# Mutating a nanobody against a putative nickel-responsive regulator

The starting design is a 114-residue nanobody that sits on a largely hydrophobic set of β-strands in its target, a putative nickel-responsive regulator from unclassified Candidatus Aminicenantes.

Target sequence: METVTRFSISVNSELLKKYDFLLKKIGYSNRSEAIRDLIRERLAQEEWQDSQKKVVAVLSLVYNHQTRELTEVLNRIQHRHVEAVIASMHIHLDEHNCLEVIILKGSASQVEKIAHELITTRNVKHGQLIKTTTGTDIP

Starting nanobody: QVQLQESGGGLVQAGGSLRLSCAASGSGISLLLAGWYRQAPGKQREFVAISALEVLWYAGSVKGRFTISRDNAKNTVYLQMNSLEPEDTAVYYCNVNQRRKQYWGQGTQVTVSA

Predicted complex (target, then binder):
């Protein structure tokens, strides 16, 4: 059974006015919805602070598809971490750019280490680790 | 093994909408990395949309007209296609990547008439 707790807070009026303007701009219907998401986001950030906590992430890499050896290097790195690399997909975005999308799962420290190794591979133009959670510890 | 079956294609007038479905069956199904591709006659198969966990990517040509989603309880991936244009005419393929193996459906034809 889900339960709901209600509480109230005191907030500086000018600060709250700025917050309300932001919420309207980005499309929240009310403060409660926005605050619940803010709480969830903060709790997810704490999961990543614990290096032993199991996490899941999406790693995106952008590189020029004309760099043949880069694909082999990236595949070799992923093979060394087969237990943590649970899915990958290679996409031609346009004439000059390939997107590699990789789903990583493991401890936060392991995931960050693998992501760093891939992102810092020579000739990778851009890399981004998008941190998330399995949802197990966040209601 | 995972098997994918697309449905929802057909003939539609320009400006119309279609919703494609991709039902996954088999054992050990995971839809964490799934996507839609399309292939027009005489052209290479091209990327349309990808869902990786909560992160979404779309081809520039479908510019917020298409929305990928999934229903894990039904093992189904969807592509909502709005404001269809004749250039969207193609066979649409569902793709799922699982345990570093790609699975493809047989495709569903979408034809957009002027």
């Amino acid at each position: 059974m889900e339960t709901v707790t209600r509480f109230s807070i005191s907030v500086n009026s000018e600060l709250l006015k700025k917050y309300d303007f932001l919420l309207k701009k980005i499309g929240y219907s009310n403060r409660s919805e926005a605050i619940r998401d803010l709480i969830r986001e903060r709790l997810a950030q704490e999961e990543w602070q614990d290096s032993q906590k199991k996490v899941v992430a999406v790693l995106s890499l952008v590189y020029n598809h004309q760099t043949r050896e880069l694909t082999e290097v990236l595949n070799r790195i992923q093979h060394r971490h087969v237990e943590a690399v649970i899915a990958s997909m290679h996409i031609h975005l346009d004439e000059h750019n390939c997107l590699e999308v990789i789903i990583l799962k493991g401890s936060a420290s392991q995931v960050e280490k693998i992501a760093h190794e891939l992102i810092t591979t020579r000739n990778v133009k851009h890399g981004q680790l998008i941190k998330t959670t399995t949802g197990t510890d966040i209601p | 093994q995972v098997q994918l079956q697309e449905s929802g294609g057909g003939l539609v007038q320009a400006g119309g909408s279609l919703r494609l479905s991709c039902a996954a069956s088999g054992s050990g199904i995971s839809l964490l990395l799934a996507g839609w591709y399309r292939q027009a006659p005489g052209k290479q198969r091209e990327f349309v949309a990808i869902s990786a966990l909560e992160v979404l990517w779309y081809a520039g040509s479908v510019k917020g007209r298409f929305t990928i989603s999934r229903d894990n309880a039904k093992n189904t991936v969807y592509l909502q296609m709005n404001s269809l244009e004749p250039e969207d005419t193609a066979v649409y393929y569902c793709n799922v990547n699982q345990r570093r193996k790609q699975y493809w459906g047989q495709g569903t034809q979408v034809t957009v008439s002027a």

Numbering runs sequentially along each chain, without an antibody scheme. In the binder's CDR2, A52, L53, V55 and W57 surround target V58. Binder L33, Y37, F47 and I50 cover the target strand from A87 to I91. In CDR3, N97 hydrogen-bonds to the backbone of target S88, and R100 to target H79.

All structures and outcomes here are computed, and none has been checked by experiment.

## Design 1

Would L33I+W57R be a step backward for this binder? Yes, predicted binding is far worse.

Binder L33 originally rests on target A87, S88 and M89, and W57 on target V58, S60, L99 and V101. The variant has no reliable pose. Arginine's charge probably suits that greasy patch poorly, though either mutation could be responsible.

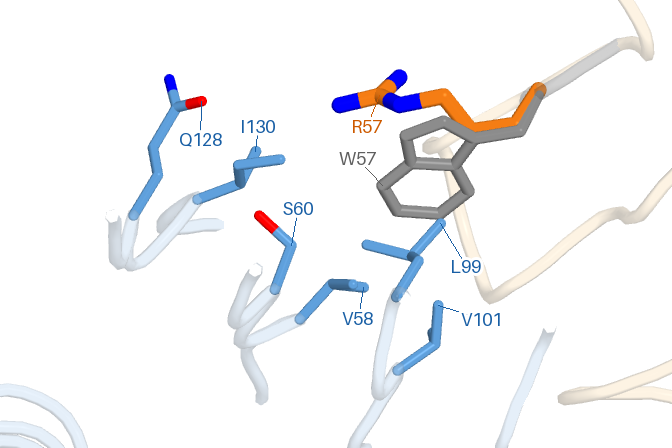
W57R overlaid on the earlier pose, with the old side chain gray, the new one orange, and target residues including V58, L99 and V101 blue. Dashes in these pictures mark polar contacts in a single prediction; a bond that most other predictions lack is treated as absent in the text.

## Design 2

Which way does W57L+R100S shift affinity? Sharply downward, in the prediction.

The mutations remove the binder's ring over target V58 and V101 and the arginine bonded to target H79, and no convincing complex emerges. Leucine is hydrophobic but may be too small to replace tryptophan.

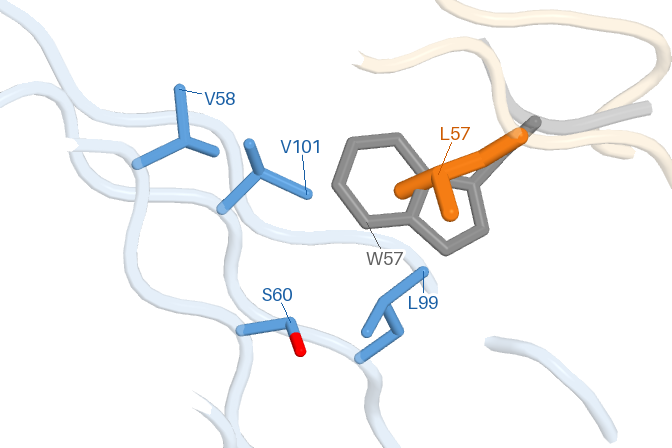
W57L beside target V58, S60, L99 and V101.

## Design 3

Is E54Y+R100V predicted to improve on the running best? No, it is a step backward.

Binder E54 has no steady partner, whereas Y54 reaches target G135. V100 gives up the hydrogen bond to target H79. Elsewhere, binder L53 gains target T132, and N97 trades target A87 for M89. The added packing apparently fails to offset the losses.

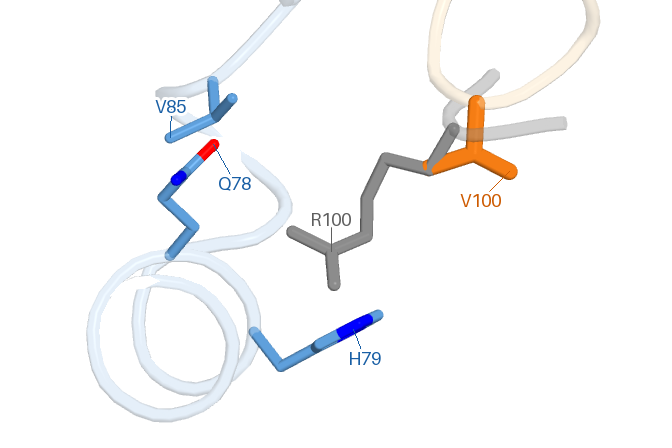
R100V near target Q78, H79 and V85.

## Design 4

Would L33F+L53I+R100Y set the binder back? Yes, modelled binding worsens greatly.

In the running best, L33 lies against the target's A87–M89 stretch and L53 against target V56, V58 and I103. The variant cannot be placed with confidence. A bulkier ring and a relocated branch might disturb this fit, and the arginine partner of target H79 is also gone.

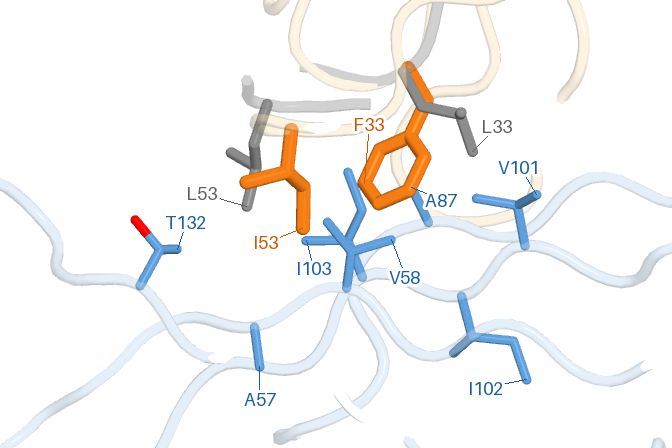
L33F+L53I overlaid on the earlier pose, near target V58, A87, V101 and I103.

## Design 5

In which direction does R99H move affinity? Neither; expected affinity is about the same, and the starting design stays.

Binder R99 only grazes target I86, while H99 forms a backbone-to-backbone hydrogen bond with it. Such a bond needs no particular side chain, and binder N97 meanwhile loses its packing against target A87, so the changes may cancel.

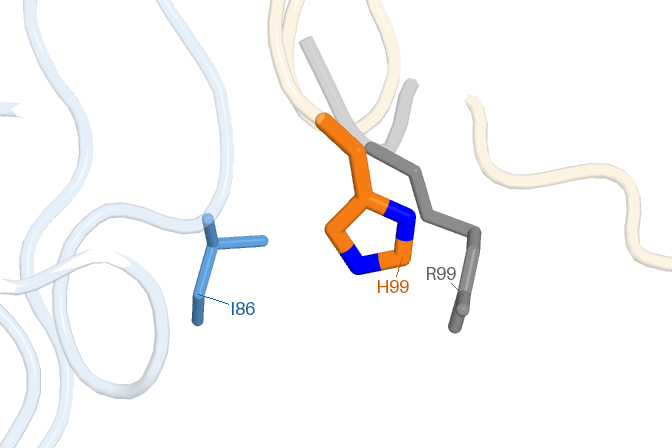
R99H beside target I86.

## Design 6

Would A52V+W57L+N97Q be a step backward? Yes, a large one for predicted binding.

Beforehand, binder A52 and W57 share target V58, and N97 bonds to the backbone of target S88. Afterward, no dependable pose is found. Valine adds bulk, leucine removes ring surface and glutamine extends the amide, any of which could spoil the fit.

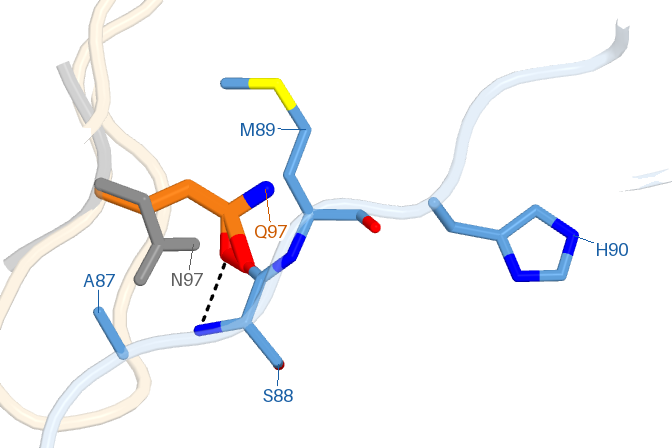
N97Q alongside target A87, S88, M89 and H90.

## Design 7

Which way does Q98I shift affinity? Upward; predicted affinity rises, and Q98I is carried forward in the running best.

Neither glutamine nor isoleucine at this CDR3 position touches the target steadily, so contacts do not explain the gain. The β-branched side chain might favor an extended loop conformation.

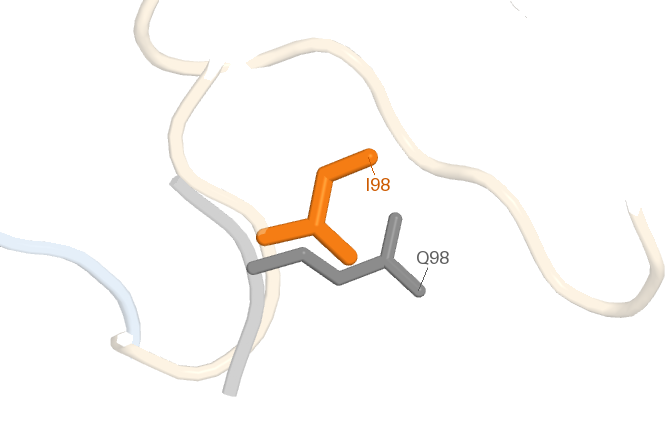
Q98I, with no target residue close enough to draw.

## Design 8

Is L32Y+I50Y expected to beat the running best? No, it falls far behind.

Binder L32 brushes target I86 and I103, while I50 sits against target M89 and I91. With both tyrosines, the binder's placement is uncertain. Their large, polar-tipped rings may crowd this aliphatic surface.

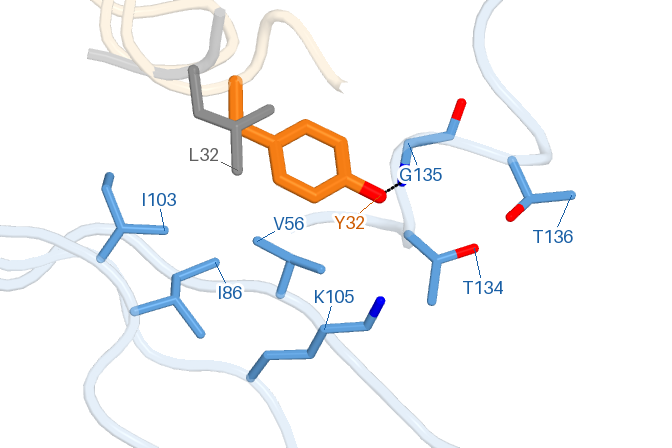
L32Y near target V56, I86, I103 and K105.

## Design 9

Would L33V+I50Y+W57S cost the binder ground? Yes, computed binding is much worse.

Binder L33 and I50 normally share target M89, and W57 spans target V58, S60, L99 and V101. The variant yields no trustworthy pose. Shrinking two packing residues while enlarging another plausibly leaves both gaps and clashes.

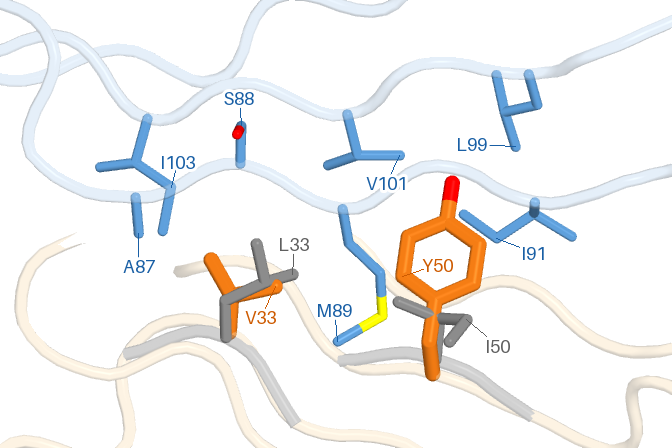
L33V+I50Y overlaid on the earlier pose, near target A87, M89, I91 and V101.

## Design 10

Where does A52F+W57E+N97L send affinity? Steeply downward, according to the prediction.

These binder positions supply packing around target V58 and a hydrogen bond to target S88. No reliable complex shows the new contacts, but phenylalanine may not fit, glutamate brings charge to a nonpolar patch, and leucine's side chain cannot hydrogen-bond.

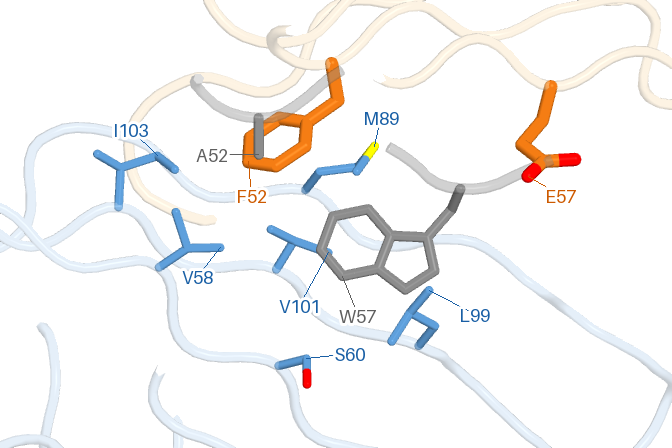
A52F+W57E among target V58, S60, M89, L99, V101 and I103.

## Design 11

Is L32V+L33I+R99I a predicted improvement on the running best? No, it is a step backward.

V32 packs against target A87 and I103, where leucine made only glancing contact, and I33 adds target I103 to its position's existing partners. However, binder position 99 loses its light touch on target I86, and W57 loses target S60. Extra hydrophobic contact need not mean a better overall fit.

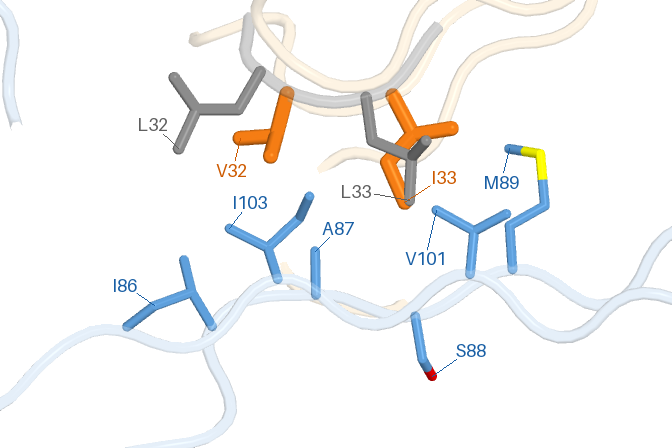
L32V+L33I near target I86, A87, M89 and I103.

## Design 12

Would L32N+N97S be a step backward? No, it is a predicted step forward, and both mutations join Q98I in the running best.

N32 skims target I103 and no longer I86, while the smaller S97 keeps the bond to the target's S88 backbone. Nearby, binder R99 gains a backbone-to-backbone bond with target I86, R100 packs against target V85, and Q102 bonds to the backbone of target S88. Serine may let CDR3 settle closer, though neither mutation is tested alone.

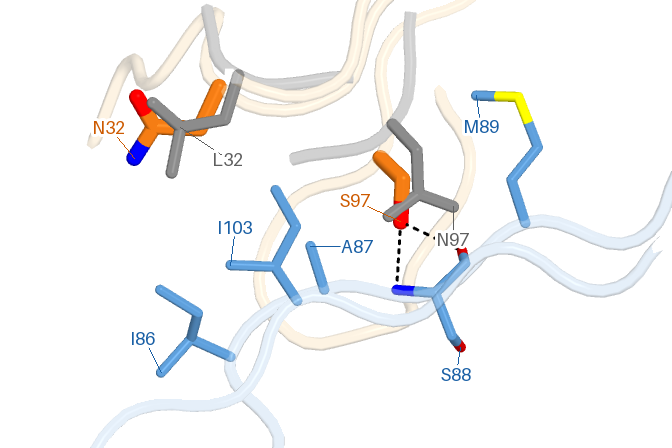
L32N+N97S beside target I86, A87, S88, M89 and I103.

## Design 13

Which way does L33I+L53Q+W57Y move affinity? Downward; expected affinity drops a long way.

I33 adds target I103, but Y57 no longer reaches target L99. Q53 keeps leucine's partners, placing a polar amide against hydrophobic target V56, V58 and I103. Despite extra packing by binder N32 and I50, CDR3 loses the contacts it gained in design 12, which probably contributes to the drop.

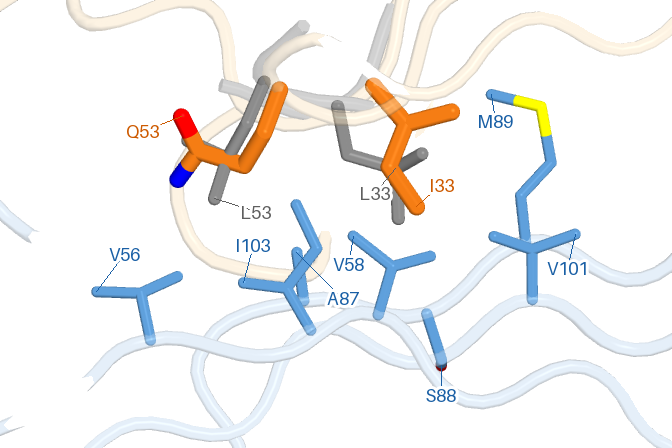
L33I+L53Q near target V56, V58, M89 and I103.

## Design 14

Is W57K+N95Y+Q102Y predicted to improve on the running best? No, it is far worse.

The mutations replace the binder's broad tryptophan contact, a faint touch on target M89 and the glutamine bonded to target S88. No credible pose results. Lysine probably matches the hydrophobic patch poorly, and the tyrosines may crowd CDR3.

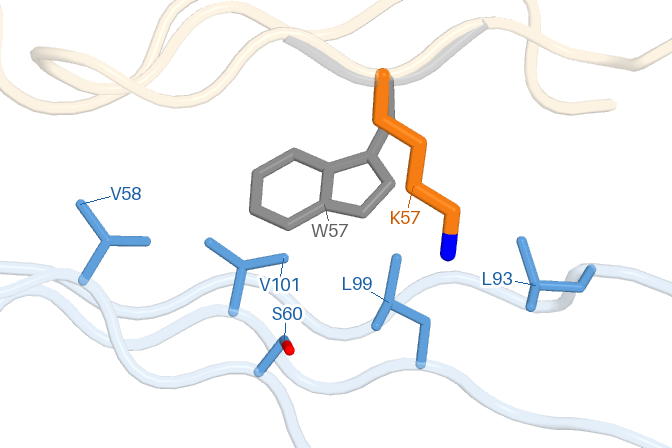
W57K overlaid on the earlier pose, near target V58, S60, L93, L99 and V101.

## Design 15

Would I29V+N95V+R100T set the binder back? No, predicted binding improves, and all three mutations are kept.

V95 packs against target M89, which asparagine hardly reached, a plausible hydrophobic gain. T100 trades arginine's packing on target V85 for a light touch on S88, and binder R99 adds a backbone-to-backbone bond with target S88. Binder position 29 has no steady contact either way. The credit belongs to the combination.

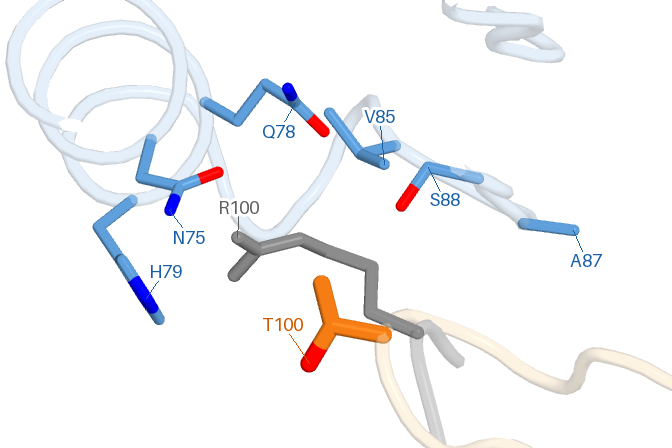
R100T near target H79, V85, A87 and S88.

## The final design

The overall best is design 15, carrying I29V+L32N+N95V+N97S+Q98I+R100T. It is predicted to bind far better than the start, with moderate confidence in the modelled interface.

Final sequence: QVQLQESGGGLVQAGGSLRLSCAASGSGVSLNLAGWYRQAPGKQREFVAISALEVLWYAGSVKGRFTISRDNAKNTVYLQMNSLEPEDTAVYYCVVSIRTKQYWGQGTQVTVSA

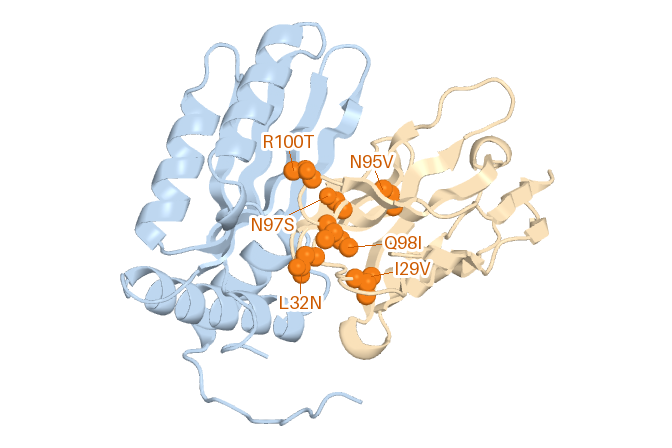
The final complex, with the target pale blue, the binder pale orange and side chains that differ from the start as orange spheres.

## What this target wants

The predictions favor keeping the binder's hydrophobic face: aliphatic L33 and I50 and aromatic F47 over the target's A87–I91 strand, with small A52, aliphatic L53 and V55, and broad W57 around target V58. Every design replacing W57 fares far worse, although each also carries other mutations.

They also favor a CDR3 that hydrogen-bonds to the target's backbone, with binder S97 and Q102 engaging target S88, and binder R99 engaging target V82, I86 and S88. Compact, nonpolar V95 and polar N32 and T100 appear in successful binder combinations, while only isoleucine at 98 shows a predicted benefit alone.

The changes to avoid, judging from combined mutations, are charged or smaller residues at binder position 57, extra bulk at 50 or 52, replacements for the leucines at 33 and 53, and longer or nonpolar side chains at 97.